Biochemist: Which surface does this minibinder cover on its target, bacterial DNA-damage-inducible protein D?

Target: MSDIQKYSERTFEDIKHVNEAAKMAGVETPQECAVFQNKGYQGLYGGLGVKEIHQRKGLKKSQKILDHMGSTELAANLFRATQTDEKLRRENIKGKEKANQTHFVVGKTVRDTIKKLGGTMPEDLPTPDESVGQLERKELKKLENKNKIK

Starting binder: ELSDDEKLDQLWDAAMNFMGAETVADAVEFLFENFGDPEAVAEYVAEEDFSPEEIEEIRKAFPEELANIKFLNQ

Structure prediction before any mutation:
Amino acid sequence: MSDIQKYSERTFEDIKHVNEAAKMAGVETPQECAVFQNKGYQGLYGGLGVKEIHQRKGLKKSQKILDHMGSTELAANLFRATQTDEKLRRENIKGKEKANQTHFVVGKTVRDTIKKLGGTMPEDLPTPDESVGQLERKELKKLENKNKIK
Amino acid sequence: ELSDDEKLDQLWDAAMNFMGAETVADAVEFLFENFGDPEAVAEYVAEEDFSPEEIEEIRKAFPEELANIKFLNQ
Repeated sequence: MSDIQKYSERTFEDIKHVNEAAKMAGVETPQECAVFQNKGYQGLYGGLGVKEIHQRKGLKKSQKILDHMGSTELAANLFRATQTDEKLRRENIKGKEKANQTHFVVGKTVRDTIKKLGGTMPEDLPTPDESVGQLERKELKKLENKNKIK
Repeated sequence: ELSDDEKLDQLWDAAMNFMGAETVADAVEFLFENFGDPEAVAEYVAEEDFSPEEIEEIRKAFPEELANIKFLNQ
């Protein structure tokens, strides 16, 4: 199992764990859970939810977005998930709307931190399976153009 | 306010990305359990780009619900 696959599985486990804290806060139905989780992604990804991220990565329906993130992107999502879980529990947040807002605020805070550091926004980070091939093709094309010296 | 397709997308995303569905059949089961129109679920699932192995898995799990449904890649 690759190191990136291990990070993906760990991030996935922490996302499931934050669902338990959200249930304690009043996020009960599957639809409410979906809204709660999408708020975290919308905060981190500048308004993009899971559907938009999935489309942006060009994934098939059976493919999970967490399986198609590089280490930098996974680290941001892991931090968002663990910090949201900790904040919901620490502040004893109650109410599904407050839980949703908490997730959005944590996601946006992580995003603002990345921006302050001059980092690449999560939605602009390369998708590992495509970015490797895209970079290799781009580098080959640059070499071909460079060989056309006048 | 959400359309049926939007509700089904949210349920699918929840199953796959938030609730720990391990297989596509698990996610499809989640749709059937949480959406009140099984024909709408079947149509939604049939339009997805599943591999032949995934289609076989889904058909084996839901033979009656999908008996007359043709998948995109079938």

Structural biologist: It covers a helical patch that includes the target's Pro30, Gln31, Ala34, Gln37, Tyr41, Val50 and Lys51, and a lysine-rich loop running from Lys60 to Lys64. The binder's first helix and the loop after it make most of the contacts. All the structures and outcomes here are predicted, not measured.

Biochemist: What happens with L11R+A14G+M16F+A21K, in that helix and loop?

Structural biologist: The mutant is expected to reduce affinity sharply. In the parent, Leu11 rests on the target's Gln31, Ala14 grazes its Pro30 and Ala34, Met16 lies against its Ser62 and Lys64, and the Ala21 backbone hydrogen-bonds to that lysine. The mutant has no reliable placement. Added positive charge near a basic loop could be responsible, but no change is isolated.

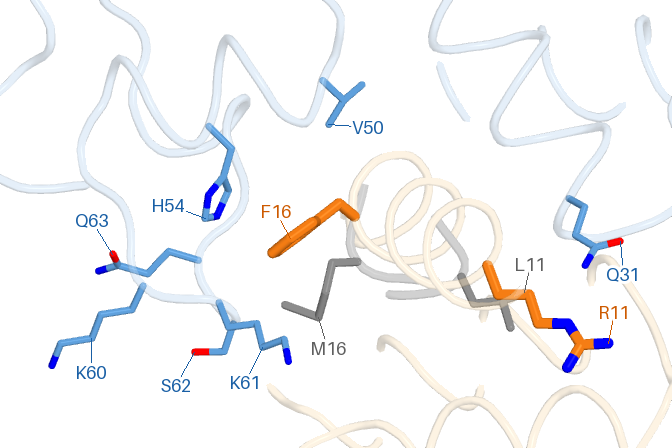
Binder changes M16F and L11R with target residues including Gln31, Lys61 and Ser62; old side chains are gray, new ones orange and target residues blue. The close-ups each come from a single predicted structure, whose polar contacts are dashed; only those that persist from model to model count as bonds in the text.

Biochemist: And E48Q, in the loop after the binder's third helix?

Structural biologist: That is expected to enhance affinity, so it becomes the parent. Glutamine lies against the target's Lys61 as glutamate did. Elsewhere, the binder's Met19 gains contact with the target's Cys33, while its Tyr44 stops packing on Lys61. The glutamate had no salt bridge to lose, but the contacts don't really explain the gain.

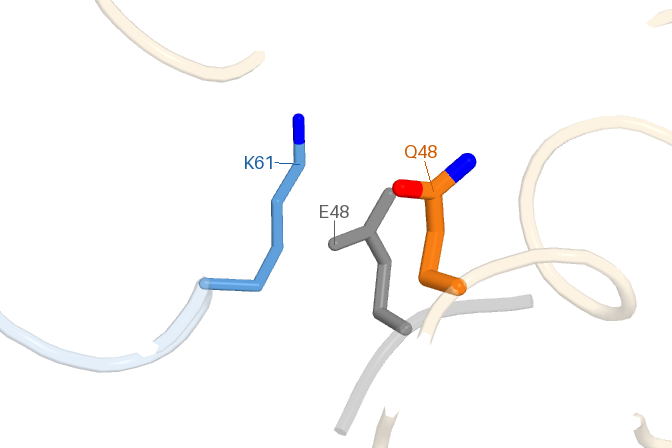
Binder change E48Q beside the target's Lys61.

Biochemist: What about N34V, in the second helix?

Structural biologist: Predicted affinity is about the same, and the parent stays. Both side chains sit against the target's Pro30, so a more hydrophobic partner seems to add little there.

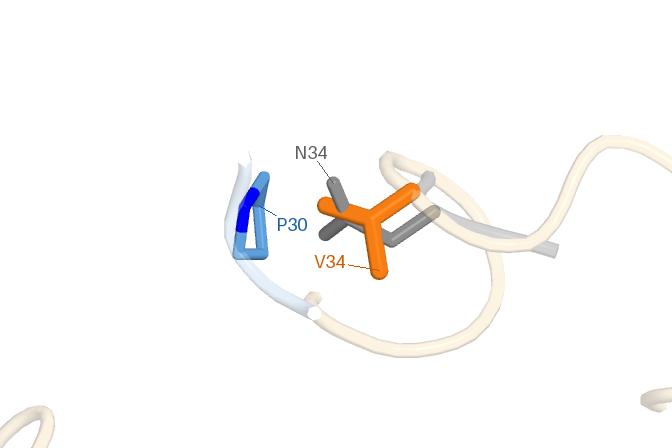
Binder change N34V beside the target's Pro30.

Biochemist: How does D13Y+F18W+S51D+E54D fare?

Structural biologist: Affinity is expected to rise, and all four changes carry forward. Where the binder's Asp13 met only the target's Val50, tyrosine also reaches Lys51 and His54. Trp18 keeps phenylalanine's contacts with the target's Ala34, Gln37 and Val50, but loses Ile15, Tyr41 and a backbone hydrogen bond to Asn19.

The binder's Ser51 had no lasting partner, whereas Asp51 forms a salt bridge with the target's Lys60. Its shorter Asp54 gives up a hydrogen bond to the target's Ser62, and its Gln48 gains one to Lys61. The broad ring and the new charge pair are plausible contributors, though neither is tested alone.

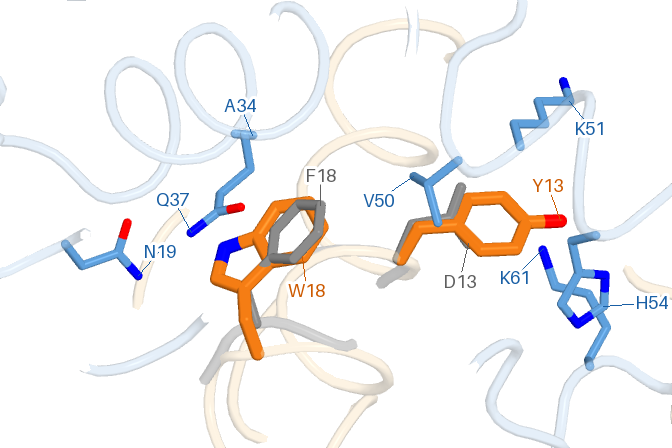
Binder changes F18W and D13Y with target residues including Ala34, Gln37, Val50, Lys51 and His54.

Biochemist: What does Q10N+W12Q+N17M+D51K do?

Structural biologist: A large drop in affinity is expected, and no convincing bound arrangement emerges. The parent's Gln10 only brushes the target, but its Trp12 lies along the target's Lys61 and hydrogen-bonds to that residue's backbone. Its Asn17 touches the target's Val50 and bonds to the Ile65 backbone, which methionine's side chain could not imitate. D51K also puts like charge where there was a bridge to the target's Lys60. Any of these could matter.

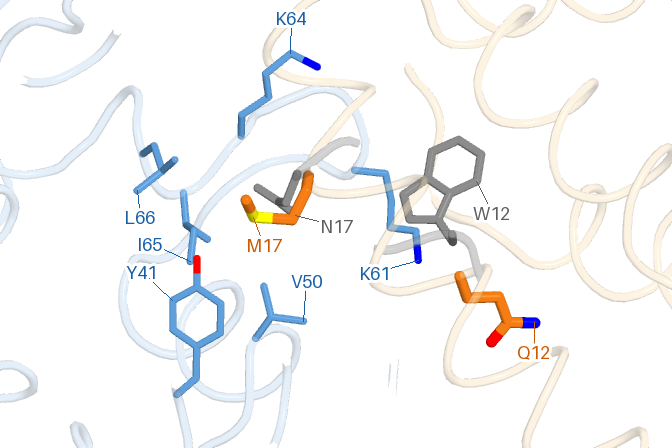
Binder changes N17M and W12Q, laid onto the parent's pose, with target residues including Val50, Lys61 and Ile65.

Biochemist: And M19E, in the loop after the first helix?

Structural biologist: This is expected to enhance affinity and gives the new parent. Methionine only skimmed the target's Asn19, and glutamate skims both Asn19 and Cys33. A charged group may suit this lightly engaged spot better than a greasy one, but such faint contacts leave the reason open.

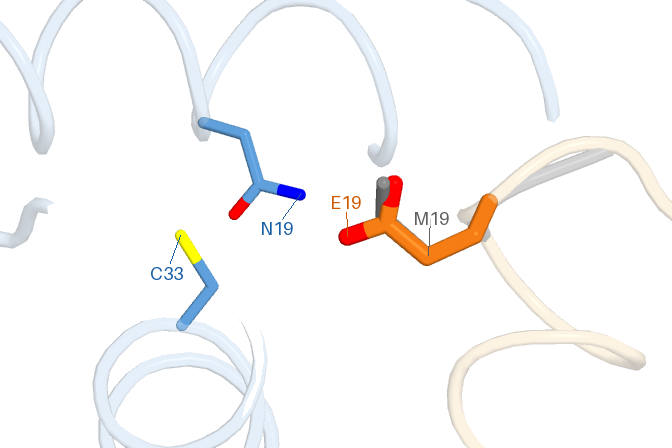
Binder change M19E with the target's Asn19 and Cys33.

Biochemist: What about K7I, early in the first helix?

Structural biologist: No real shift in affinity is expected, so lysine stays. Isoleucine still leans on the target's Gln31, and losing the binder's backbone hydrogen bond to that residue has no evident cost.

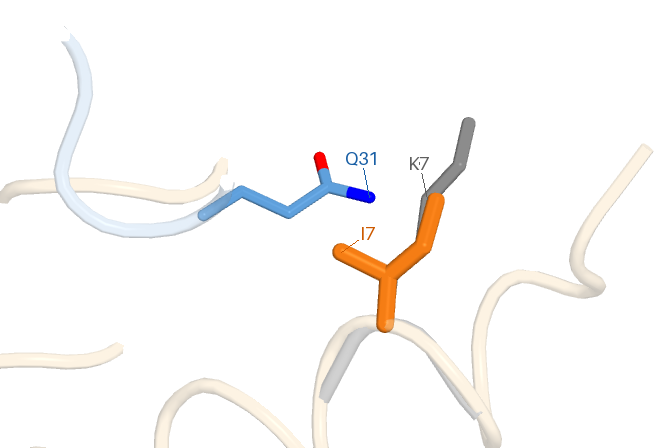
Binder change K7I beside the target's Gln31.

Biochemist: And D26E, in the second helix?

Structural biologist: It leaves predicted affinity much as it was and isn't kept. Neither acid makes lasting contact with the target, and the charge is the same.

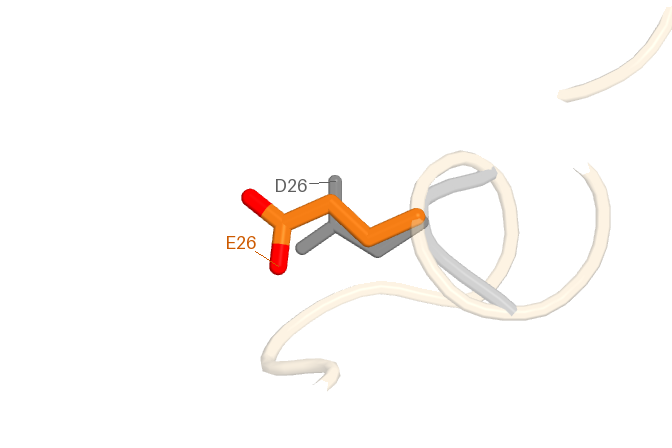
Binder change D26E, with no target residue near enough to draw.

Biochemist: What does V24A do in that same helix?

Structural biologist: Affinity is expected to hold steady, and the parent stands. Valine packs against the target's Ser62, which alanine hardly reaches. The binder's Asp54 picks up a hydrogen bond to that serine, so either it compensates or the valine contact is minor.

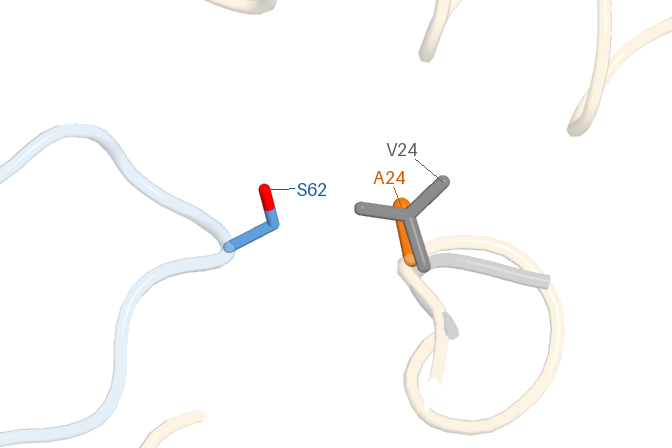
Binder change V24A beside the target's Ser62.

Biochemist: How about W12D alone?

Structural biologist: That is expected to reduce affinity greatly. Aspartate forms a salt bridge with the target's Lys61, but tryptophan's packing and its hydrogen bond to the lysine's backbone disappear. The binder's Asp9 also loses its own bridge to Lys61, and the backbones of its Lys7 and Met16 lose bonds to the target's Gln31 and Lys64.

Lysine has a long hydrocarbon stem as well as a charged tip. I infer that the ring holds that stem and helps seat the whole helix, which a charge pair cannot replace. That would also fit the earlier mutant containing W12Q.

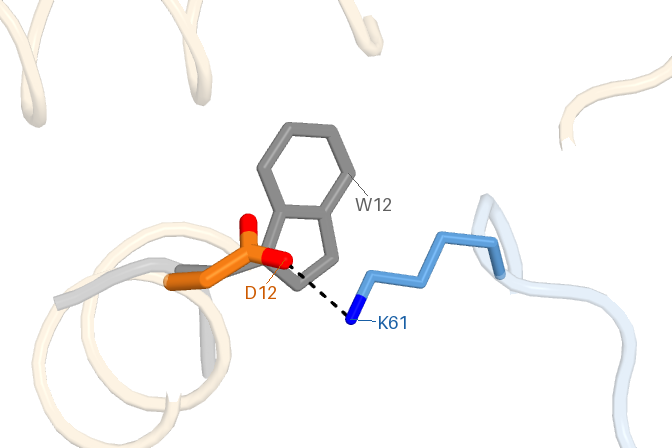
Binder change W12D beside the target's Lys61.

Biochemist: What is the outcome for E1M+Y13D+M16I+W18F?

Structural biologist: Much weaker binding is predicted. The binder's first residue stays clear of the target either way. Asp13 keeps the target's Val50 but loses tyrosine's reach to Lys51 and His54, and the binder's Asp9 stops packing on Lys51. Ile16 still meets the target's Ser62 and Lys64, without the backbone hydrogen bond to Lys64, while Phe18 regains the target's Ile15 and Tyr41. Losing the tyrosine, or putting a beta-branched residue in the helix, might account for it.

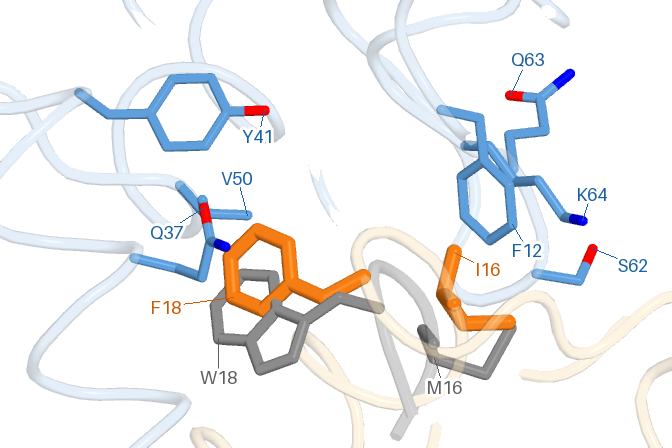
Binder changes W18F and M16I with target residues including Gln37, Tyr41, Val50, Ser62 and Lys64.

Biochemist: And K7R?

Structural biologist: Expected affinity is essentially unchanged, so it isn't adopted. Arginine preserves lysine's charge, its packing on the target's Gln31 and the backbone hydrogen bond there.

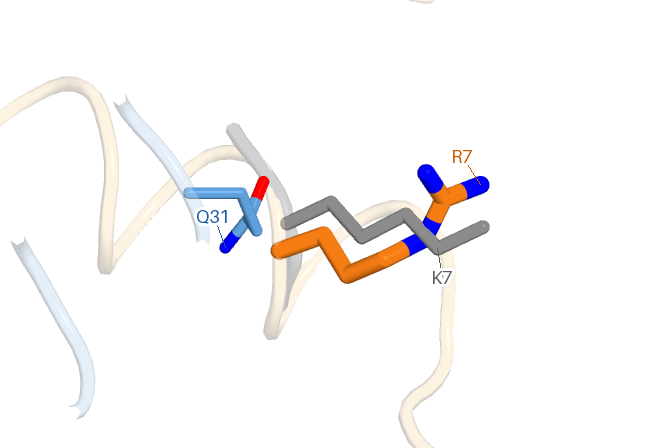
Binder change K7R beside the target's Gln31.

Biochemist: What comes of K7E+M16L+W18F+E39K?

Structural biologist: It is predicted to bind about as well as the parent, which remains. Glu7 still packs on and hydrogen-bonds to the target's Gln31, and position 39 stays off the interface. Leu16 keeps the target's Ser62 and Lys64 but drops the backbone bond, and Phe18 again adds Ile15 and Tyr41. The binder's Gln10, Asn34 and Asp54 gain contacts with the target's Ala34, Gln31 and Ser62, respectively.

Since W18F appears here too, Y13D or M16I looks likelier to explain the loss with E1M+Y13D+M16I+W18F, although compensation is possible.

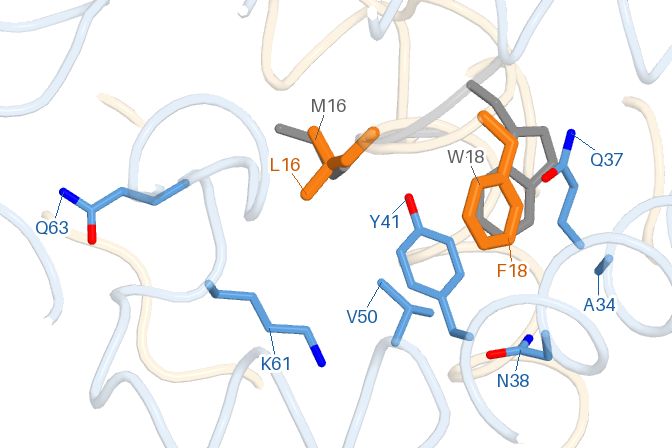
Binder changes W18F and M16L with target residues including Ala34, Gln37, Tyr41, Val50 and Lys61.

Biochemist: What about E22Q, just before the second helix?

Structural biologist: Little difference in affinity is expected, and glutamate stays. It only grazes the target's Lys64, and glutamine has no stable contact, so this charge seems to contribute little.

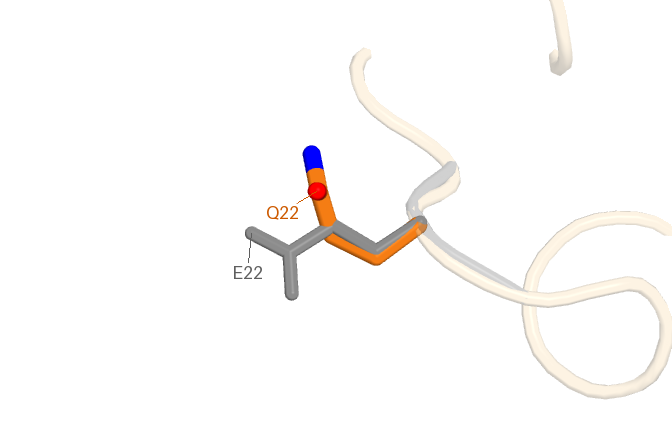
Binder change E22Q, with the old binder laid onto the new pose and no target residue near enough to draw.

Biochemist: And K7L+A14G+E22N+Q48I?

Structural biologist: Predicted affinity stays level, as does the choice of parent. Leu7 and Ile48 keep their packing on the target's Gln31 and Lys61, respectively, but lose the hydrogen bonds. Gly14 gives up a faint touch on the target's Ala34, and Asn22 skirts its Lys64 as glutamate did.

Other contacts shuffle and may cancel out. The binder's Gln10, Tyr13 and Trp18 gain the target's Ala34, Lys61 and Asn19, while its Leu11, Met16 and Asn17 lose interactions with Gln31, Lys64 and Val50. Tolerance of A14G here hints that it wasn't the main problem in the first mutant.

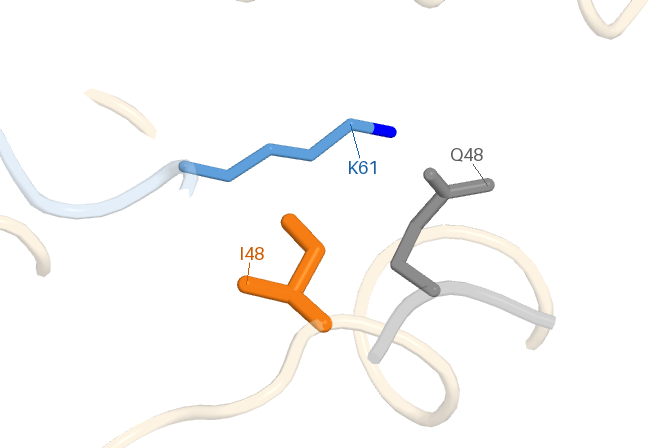
Binder change Q48I beside the target's Lys61.

Biochemist: How does M16E+N17D+W18D+D51E come out?

Structural biologist: It is expected to reduce affinity severely. Glu16 keeps the target's Lys64 and bonds to the Ile65 backbone, but leaves Ser62. Asp17 loses asparagine's hold on the target's Val50 and Ile65, plausibly because a carboxylate cannot donate a hydrogen bond as an amide can. Asp18 bonds to the target's Asn19 but abandons Ala34, Gln37 and Val50.

Glu51 retains the bridge to the target's Lys60, and the binder's Ala14 and Asp54 gain contacts with Ala34 and Ser62. Lost packing across the consecutive acids is the likeliest cause, though I can't single one out.

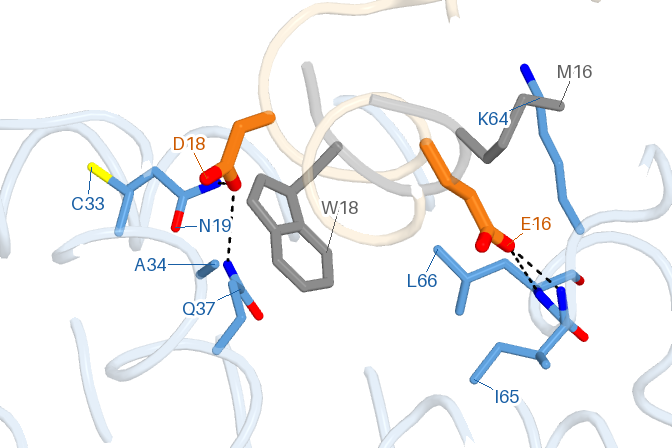
Binder changes W18D and M16E with target residues including Asn19, Ala34, Gln37, Lys64 and Ile65.

Biochemist: Which design is best overall?

Structural biologist: The one carrying D13Y+F18W+M19E+E48Q+S51D+E54D. It is expected to enhance affinity greatly over the start, and its interface is predicted with confidence.

Final binder: ELSDDEKLDQLWYAAMNWEGAETVADAVEFLFENFGDPEAVAEYVAEQDFDPEDIEEIRKAFPEELANIKFLNQ

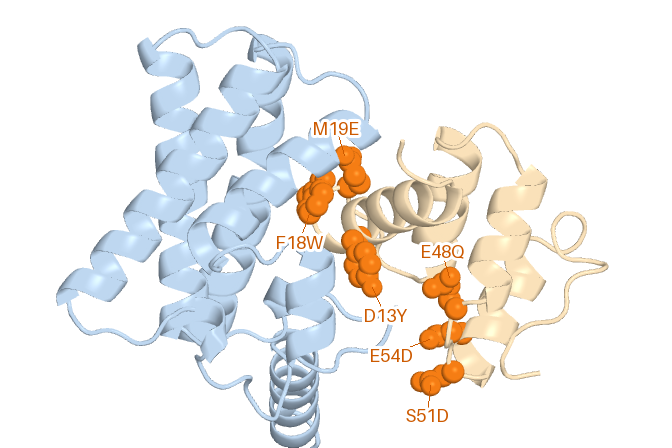
The final complex, with the target pale blue, the binder pale orange and side chains that differ from the start as orange spheres.

Biochemist: So what does this target want from a binder?

Structural biologist: The predictions favor broad side chains against its lysine stems and nonpolar patches, with acids at the margins. The clearest case is the binder's Trp12 on the target's Lys61. From combined changes, they also favor Tyr13 across the target's Val50, Lys51 and His54, methionine or leucine at binder position 16, Asn17 at the target's Ile65 backbone, and an aromatic at binder position 18 over the target's Ala34, Gln37 and Val50.

Around that core, the favored binder has Asp9 pairing with the target's Lys51 and Lys61, and Asp51 with its Lys60. Glutamate is preferred to methionine at binder position 19, and glutamine to glutamate at 48, while positions 7, 22, 24, 26 and 34 tolerate the changes tried. Above all, the predictions argue against trading the core's aromatic packing for small acidic side chains, even when a new salt bridge or hydrogen bond forms.